Q: The target is a GIY-YIG domain-containing protein from Vibrio: MEYDFEGLYFGDWKPWSSLSNSWKHQDIPQQFGIYGVYLLATFDSEEKVKPFAPENMPSDIIYIGMSSHIDRRLSSSHKAIKRYRKISGDRALEKLWVIKADSKWNNSKDKVEGQAYVAYWERLLLLNYVRAYKTFPLLNSQ

The starting antibody Fv, with heavy (HC) and light (LC) chains each numbered sequentially, is: VH: EVKLVESGGDLVKPGGSLKLSCAASGFTISDSRMSWVRQTPDKRLEWVATIIDEDNETYYPDSVKGRFTISRDNAKNTLYLQIDSLKSEDTAIYFCARRDTKSDESYWGQGTSVTVSS VL: DIVMTQSPATLSVTPGDRVSLSCRASQTIAIFLHWYQQKSHESPRLLIKFASTLDSGIPSRFSGSGSGSDFTLSINSVEPEDVGVYYCQNAFGGRITFGGGTKLEIK

Co-folded model of the target and the binder:
């Protein structure tokens, strides 16, 4: 099966607590934002981290969403992080891992089209997860 | 020292009502996720209510929804379970359970016995 | 609600045996699976949290594995004091449903 995710650069799994804005593929004017997707997963330890591919996602993924500021750390005030912390407790944040993917359209003159592509890829990732596991990720299903 | 003490269990007739209490000490119930879990005579554990800290968000299984109401009084550090329209299948030992949001520690009370009998 | 299915219902063993207890969730619950032991005691006791983390004071002969929807509790050398009923629990969110239990007996 072939997926059309060529418009996204997927990073590696990184612990949420150590996340930084270290990714950068191009200079993007601040007025356009930096759009991308996140994937959140839970792994008990670094040794148990599973490989990610958009066509073969681990079931441990609990959230798929998008951001207009993918170059920034996903803050503790973000909706998904707040919800995860509320239902799982503070120490569960130590088990939280993030993949960021930036859009190659972030340097595009057509900002609206870029936003639409990121939304399309977010939905496609959600579809792939549902096809594999017959449910949305835990935090996407509320 | 964390302690959970349930009370209010009784022998009641079908259709009746009871209010169970769980007195907490050694922690603040507003900082914890609190649940009621019952153990039926066949030794099965059934979750019957949860109240999550912040917005008093509550959850119930369909089997008790509309009849059971979880609540808490933060000033008294006490959790409650109001049980209405009691049925024979509600006969069980009712446990108060705590999950600390910061330490992930889990604590259970000793339980209070509810018997529904005609 | 997420249905938790445990097997077998009863397990009869000899001290020193290695045993495995199965728990399956009706949908993925990631690592949000807890295991409890209940002896002839009044209250259940937490053994394992987040699928694989032993709770404080639990003997190392106990271990947990799995993620997603399939989970296993293992006892690598059963001791007579391990007699009791073992329950798995969905630990995600507020709807904390339990499995039906596996009764462990010594022959």
């Amino acid at each position: 099966m072939e997926y059309d995710f060529e418009g996204l650069y997927f990073g590696d799994w990184k612990p949420w607590s150590s996340l930084s804005n270290s990714w950068k593929h191009q200079d993007i004017p601040q007025q356009f934002g930096i759009y991308g997707v996140y994937l959140l997963a839970t792994f008990d330890s670094e040794e148990k981290v599973k490989p990610f591919a958009p066509e073969n996602m681990p079931s441990d993924i609990i959230y798929i969403g998008m951001s207009s500021h993918i170059d920034r750390r996903l803050s503790s005030s973000h909706k998904a992080i707040k919800r995860y912390r509320k239902i799982s407790g503070d120490r569960a944040l130590e088990k939280l891992w993030v993949i960021k993917a930036d859009s190659k359209w972030n340097n595009s003159k057509d900002k609206v089209e870029g936003q639409a592509y990121v939304a399309y890829w977010e939905r496609l990732l959600l579809l792939n997860y549902v096809r594999a596991y017959k449910t949305f990720p835990l935090l996407n299903s509320q | 020292e964390v302690k959970l003490v349930e009370s209010g269990g009784d022998l009641v007739k079908p259709g009746g009502s009871l209010k169970l209490s769980c007195a907490a000490s050694g922690f603040t119930i507003s900082d914890s996720r609190m649940s009621w879990v019952r153990q039926t005579p066949d030794k099965r554990l059934e979750w019957v209510a949860t109240i999550i800290d912040e917005d008093n968000e509550t959850y119930y299984p369909d089997s008790v929804k509309g009849r059971f109401t979880i609540s808490r009084d933060n000033a008294k550090n006490t959790l409650y379970l109001q049980i209405d329209s009691l049925k024979s299948e509600d006969t069980a030992i009712y446990f108060c359970a705590r999950r600390d949001t910061k330490s992930d520690e889990s604590y259970w009370g000793q339980g209070t016995s509810v018997t529904v009998s005609s | 609600d997420i249905v938790m299915t445990q097997s077998p219902a009863t397990l009869s063993v000899t001290p020193g045996d290695r045993v495995s207890l199965s728990c399956r969730a009706s949908q993925t619950i990631a690592i949000f699976l807890h295991w409890y032991q209940q002896k002839s005691h009044e209250s259940p006791r937490l053994l394992i949290k987040f699928a694989s983390t032993l709770d404080s004071g639990i003997p190392s002969r106990f271990s947990g594995s799995g993620s997603g929807s399939d989970f296993t509790l293992s006892i690598n050398s059963v001791e007579p004091e391990d007699v009791g009923v073992y329950y798995c629990q969905n630990a995600f969110g507020g709807r904390i449903t339990f499995g039906g239990g596996t009764k462990l007996e010594i022959k």

A: All structures here are predicted, and each effect on binding is judged from a model of the interface rather than measured.

Q: What happens with HC Y59N, HC D104H and LC F32W together?

A: HC Tyr59 hydrogen-bonds to target Arg83, HC Asp104 rests against target Arg91, and LC Phe32 packs against target Thr42, Tyr84, Ser88 and Leu138. The modelled interface deteriorates sharply, leaving no reliable pose. Tryptophan may crowd the phenylalanine's site, but any of the swaps could be responsible. The start remains the reference, the best design so far.

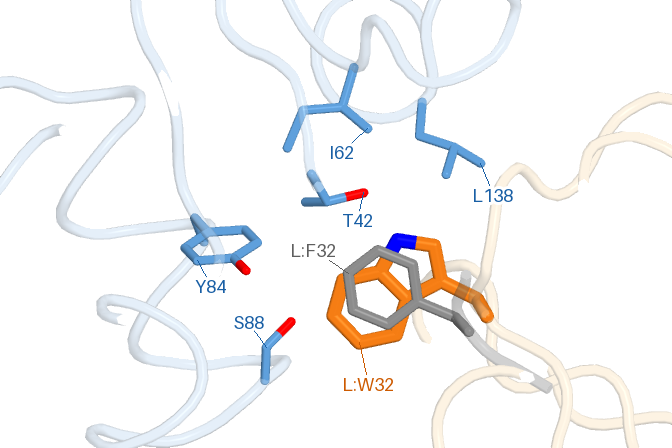
LC F32W overlaid on the earlier pose near target Tyr84, Ser88 and Leu138, with the old side chain gray, the new one orange and target residues blue. Only one of the repeated predictions is pictured each time, with dashes for its possible hydrogen bonds; the text follows the consensus of the predictions, so the two can differ.

Q: What about HC R33T, E54N and S103F?

A: HC Arg33 hydrogen-bonds to the backbone of target Ile87, while HC Glu54 and Ser103 only graze target Lys86 and Arg91, respectively. The modelled interface deteriorates, so the reference stays. HC Thr33 and Asn54 make no lasting contact, and Phe103 still only brushes the target. HC Arg99 takes over the bond to target Ile87, apparently without making up for the changes.

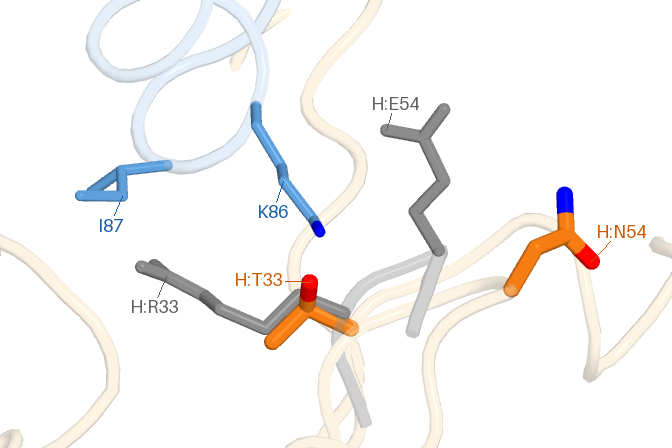
HC R33T and E54N near target Lys86 and Ile87.

Q: And HC R33H alone?

A: This replaces the same arginine that bonds to target Ile87. The modelled interface improves, making this the reference. HC His33 packs against target Ile87 and hydrogen-bonds to the backbone of Lys86. HC Asp53 gains a salt bridge to that lysine as HC Ile52 loses contact, and HC Arg99 bonds to the backbone of target Ser88. A compact, largely neutral ring probably suits this positive patch better than arginine, while offering reach that threonine lacks.

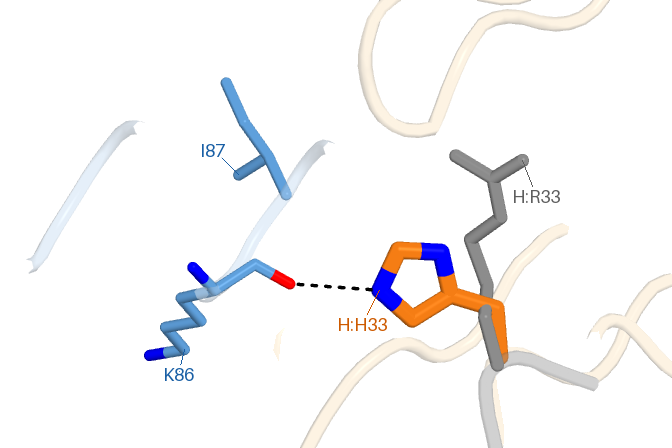
HC R33H beside target Lys86 and Ile87.

Q: How does LC I31V fare?

A: LC Ile31, in CDR-L1, lies against target Thr42 and Lys95. The modelled interface deteriorates severely, and the swap is dropped. No dependable pose emerges. Valine is only one carbon smaller, which suggests that the fit here needs isoleucine's full shape.

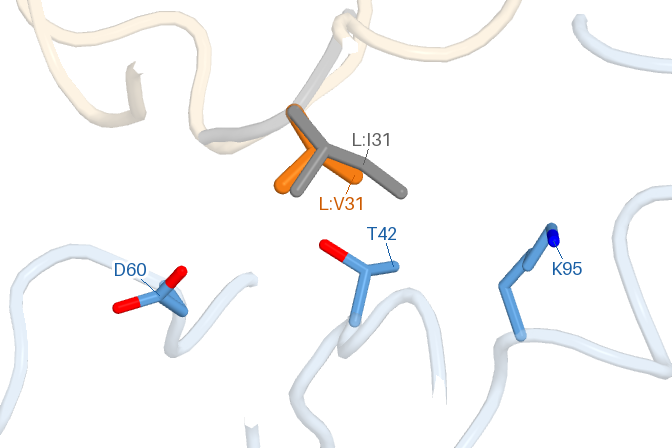
LC I31V near target Thr42, Asp60 and Lys95.

Q: What does HC D104G do?

A: It removes the CDR-H3 side chain resting on target Arg91. Again the modelled interface deteriorates sharply, with no trustworthy pose, and the reference holds. In this setting, losing an acid beside the arginine or loosening the loop may be costly.

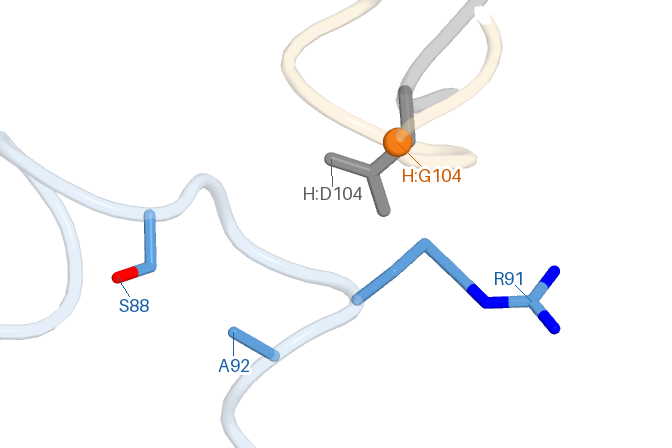
HC D104G near target Ser88, Arg91 and Ala92.

Q: Suppose HC E54D is combined with LC A51I and T53E?

A: HC Glu54 and LC Ala51 have no stable contacts, while LC Thr53 hydrogen-bonds to target Asp44. The modelled interface improves, and all three swaps enter the reference. LC Glu53 forms salt bridges with target Arg91 and Lys95, and LC Phe50 now packs against that arginine. HC Asp54 and LC Ile51 stay clear of the target. Charge pairing is the likeliest explanation, though the glutamate is not tested alone.

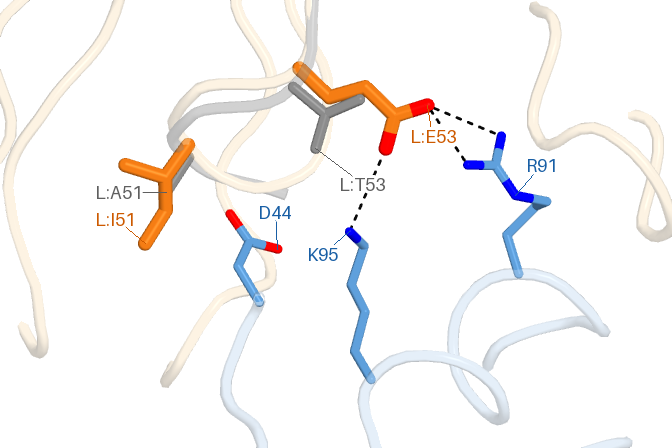
LC T53E and A51I with target Asp44, Arg91 and Lys95.

Q: What comes of HC T101R and S103W with LC I29V?

A: HC Thr101 shares a backbone hydrogen bond with target Asp90. HC Ser103 grazes target Arg91, and LC Ile29 grazes target Leu138. The modelled interface deteriorates, so none is kept. Those contacts all persist, while HC Ile52 slips off target Lys86. The contacts explain little, though the added bulk finds no new partner.

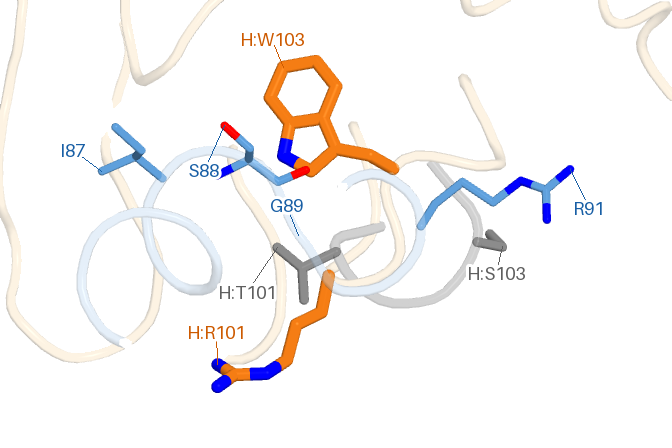
HC T101R and S103W near target Ile87, Ser88, Gly89 and Arg91.

Q: How about HC D104G with LC T28A and D55S?

A: HC Asp104 still leans on target Arg91, LC Thr28 touches target Ser59, and LC Asp55 has no consistent partner. This time the modelled interface improves, and the variant becomes the reference. HC Gly104 and LC Ala28 only skim the target, and LC Ser55 stays away. However, HC Lys102 gains a backbone hydrogen bond with target Arg91, and LC Phe92 reaches target Tyr84. Since D104G alone was harmful earlier, context evidently matters. Perhaps LC Glu53 now supplies the arginine's acidic partner, freeing CDR-H3 to settle, but no single swap can be credited.

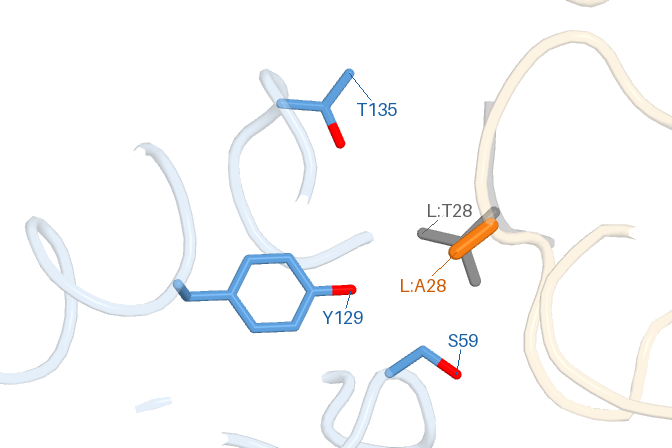
LC T28A near target Ser59, Tyr129 and Thr135.

Q: What is the effect of LC I51R?

A: In the current reference, LC Ile51 packs against target Asp44. The modelled interface is essentially unchanged, and isoleucine stays. LC Arg51 makes salt bridges with target Asp44 and Asp60, but LC Ile31 loses target Phe43 and Asp44, and LC Gly66 loses its backbone bond to target Lys48. The gains and losses seem to cancel.

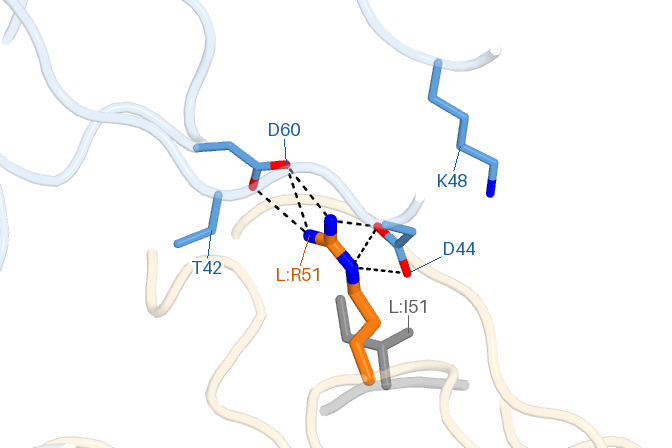
LC I51R among target Asp44, Lys48 and Asp60.

Q: And HC D53E and S103Y with LC A30Q?

A: HC Asp53 forms a salt bridge with target Lys86, and HC Ser103 brushes target Arg91. LC Ala30 lightly touches target Thr42, Asp60, Ile62 and Leu138. The modelled interface deteriorates badly, and the reference stands. There is no reliable pose to inspect. Every swap adds size, and crowding around the enclosed alanine is one possibility.

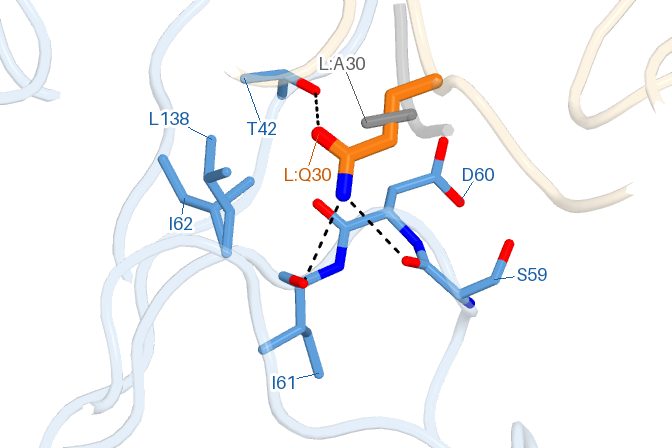
LC A30Q near target Thr42, Asp60, Ile62 and Leu138.

Q: Where do HC T101H and S103Y with LC F50D lead?

A: HC Thr101 has its backbone bond to target Asp90, HC Ser103 skims target Arg91, and LC Phe50 covers target Arg91, Ala92 and Lys95. The modelled interface deteriorates, and the variant is set aside. HC His101 and Tyr103 bond to target Arg91 through backbone atoms, while HC Lys102 loses its bond there. LC Asp50 pairs with target Lys95 but leaves Arg91 and Ala92. That salt bridge may be a poor trade for broad aromatic packing.

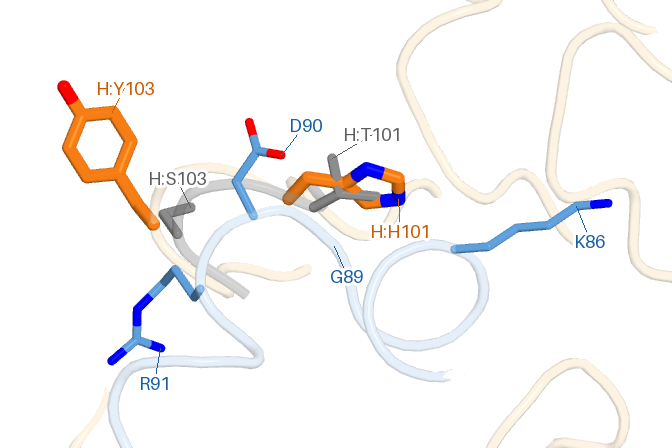
HC T101H and S103Y near target Gly89, Asp90 and Arg91.

Q: What if HC S103E accompanies LC I51R and E53Q?

A: HC Ser103 grazes target Arg91, LC Ile51 rests on target Asp44, and LC Glu53 bridges target Arg91 and Lys95. The modelled interface deteriorates steeply, leaving the reference in place. HC Glu103 pairs with target Arg91, and LC Arg51 with target Asp44 and Asp60. LC Gln53 merely packs against target Lys95, and HC Asp55 loses its salt bridge to target Lys86. As I51R alone is neutral, suspicion falls on the other swaps: an acid at HC 103 apparently cannot stand in for one at LC 53.

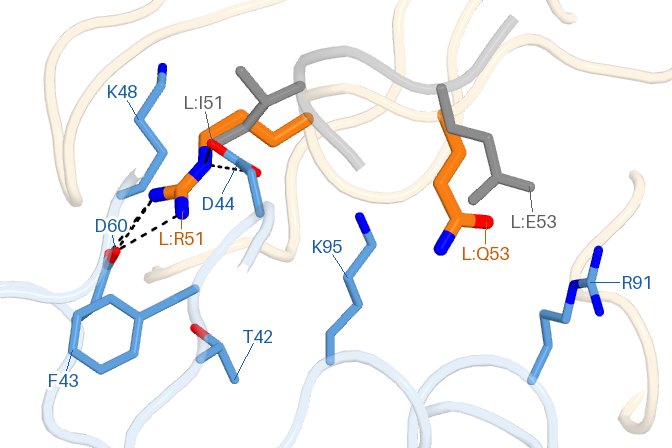
LC I51R and E53Q with target Asp44, Asp60, Arg91 and Lys95.

Q: How does HC Y59S do with LC I31L and F32W?

A: HC Tyr59 bonds to target Arg83. LC Ile31 contacts target Thr42, Phe43, Asp44 and Lys95, and LC Phe32 contacts target Tyr84 and Leu138. The modelled interface deteriorates greatly, so these are discarded. The binder shifts, HC Ser59 loses touch, and LC Leu31 keeps only target Lys95. LC Trp32 moves onto target Ser88, Arg91 and Ala92. The original CDR-L1 shapes probably help fix the binder's position.

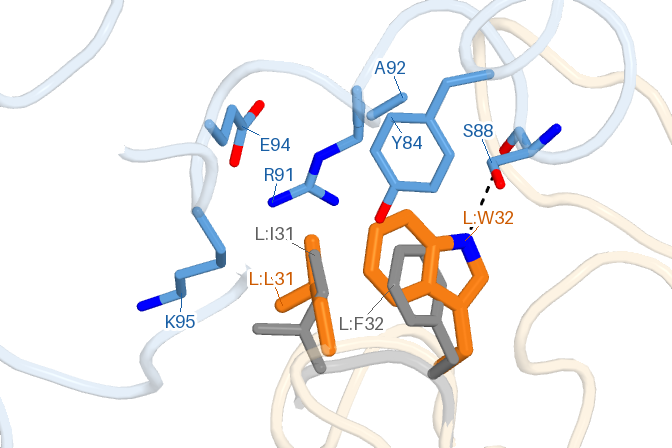
LC F32W and I31L near target Tyr84, Ser88, Arg91 and Lys95, with the old binder overlaid on the new pose.

Q: What about HC Y59K and G104E with LC E53I?

A: HC Tyr59 bonds to target Arg83, HC Gly104 skims target Arg91, and LC Glu53 pairs with target Arg91 and Lys95. The modelled interface deteriorates drastically, and the reference is retained. With no credible pose, causes are uncertain, but the swaps put a positive charge near target Arg83 and remove the LC 53 salt bridges.

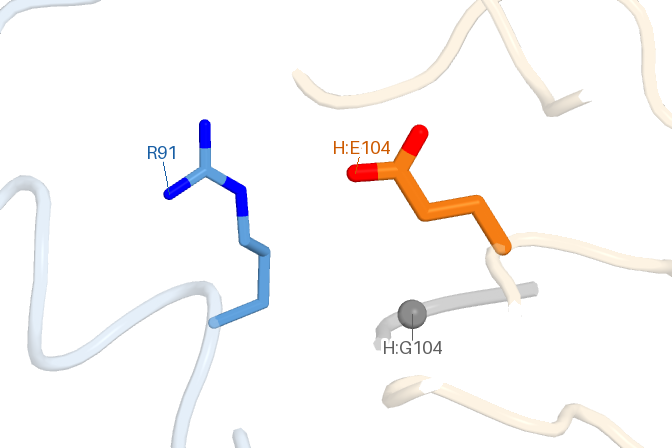
HC G104E overlaid on the earlier pose beside target Arg91.

Q: And HC Y59F alone?

A: It removes the hydroxyl from the tyrosine bonded to target Arg83. The modelled interface holds about level, and tyrosine is kept. HC Phe59 only brushes the arginine, while HC Asp53 loses its salt bridge and HC Lys102 its backbone bond. The hydroxyl seems dispensable. The ring may matter more, though nonaromatic replacements appear only alongside other swaps.

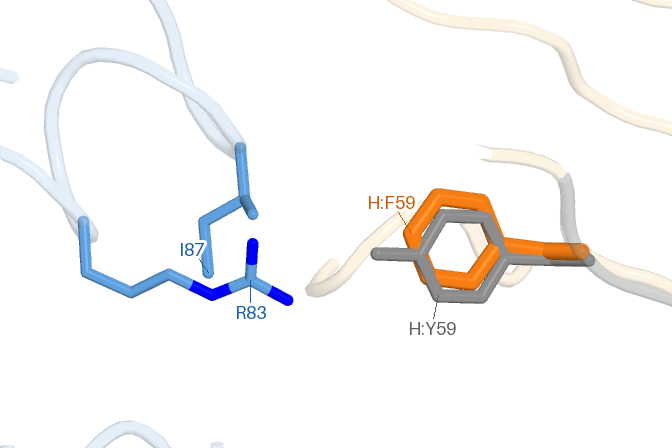
HC Y59F beside target Arg83 and Ile87.

Q: Which design is best overall?

A: The one carrying HC R33H, E54D and D104G with LC T28A, A51I, T53E and D55S: VH: EVKLVESGGDLVKPGGSLKLSCAASGFTISDSHMSWVRQTPDKRLEWVATIIDDDNETYYPDSVKGRFTISRDNAKNTLYLQIDSLKSEDTAIYFCARRDTKSGESYWGQGTSVTVSS VL: DIVMTQSPATLSVTPGDRVSLSCRASQAIAIFLHWYQQKSHESPRLLIKFISELSSGIPSRFSGSGSGSDFTLSINSVEPEDVGVYYCQNAFGGRITFGGGTKLEIK

Its modelled interface is confidently predicted and greatly improved over the start.

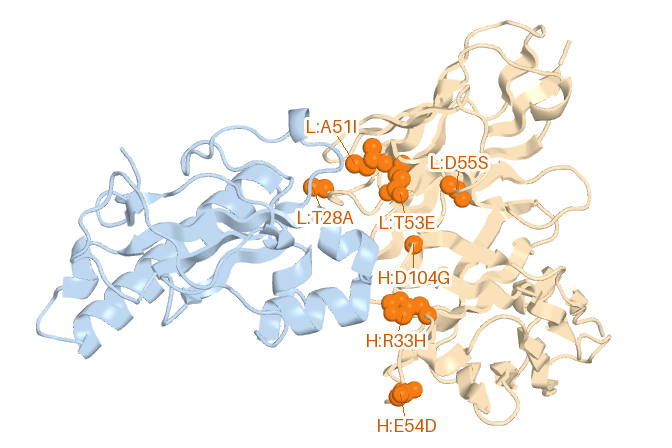
The final complex, with the target pale blue, the binder pale orange and side chains that differ from the start as orange spheres.

Q: What does this target want from a binder?

A: The predictions favor acids facing its basic residues: HC Asp53, Asp55 and Glu57 around target Lys86 and Arg83, and LC Glu53 between target Arg91 and Lys95. They favor histidine at HC 33 against target Ile87, and probably an aromatic ring at HC 59. CDR-H3 meets target Asp90 and Arg91 through the backbone of HC 101 and 102, and glycine at HC 104 is favored only in the later context.

Close nonpolar packing carries much of the rest: LC Ile31 against target Thr42 to Asp44, LC Phe32 and Phe92 against target Tyr84 and Leu138, and LC Phe50 across target Arg91, Ala92 and Lys95.

The predictions argue against shortening LC Ile31. Less directly, since the swaps come in groups, they discourage enlarging LC 30, LC 32 or HC 103, removing the LC 53 charge, and giving up packing to gain a salt bridge.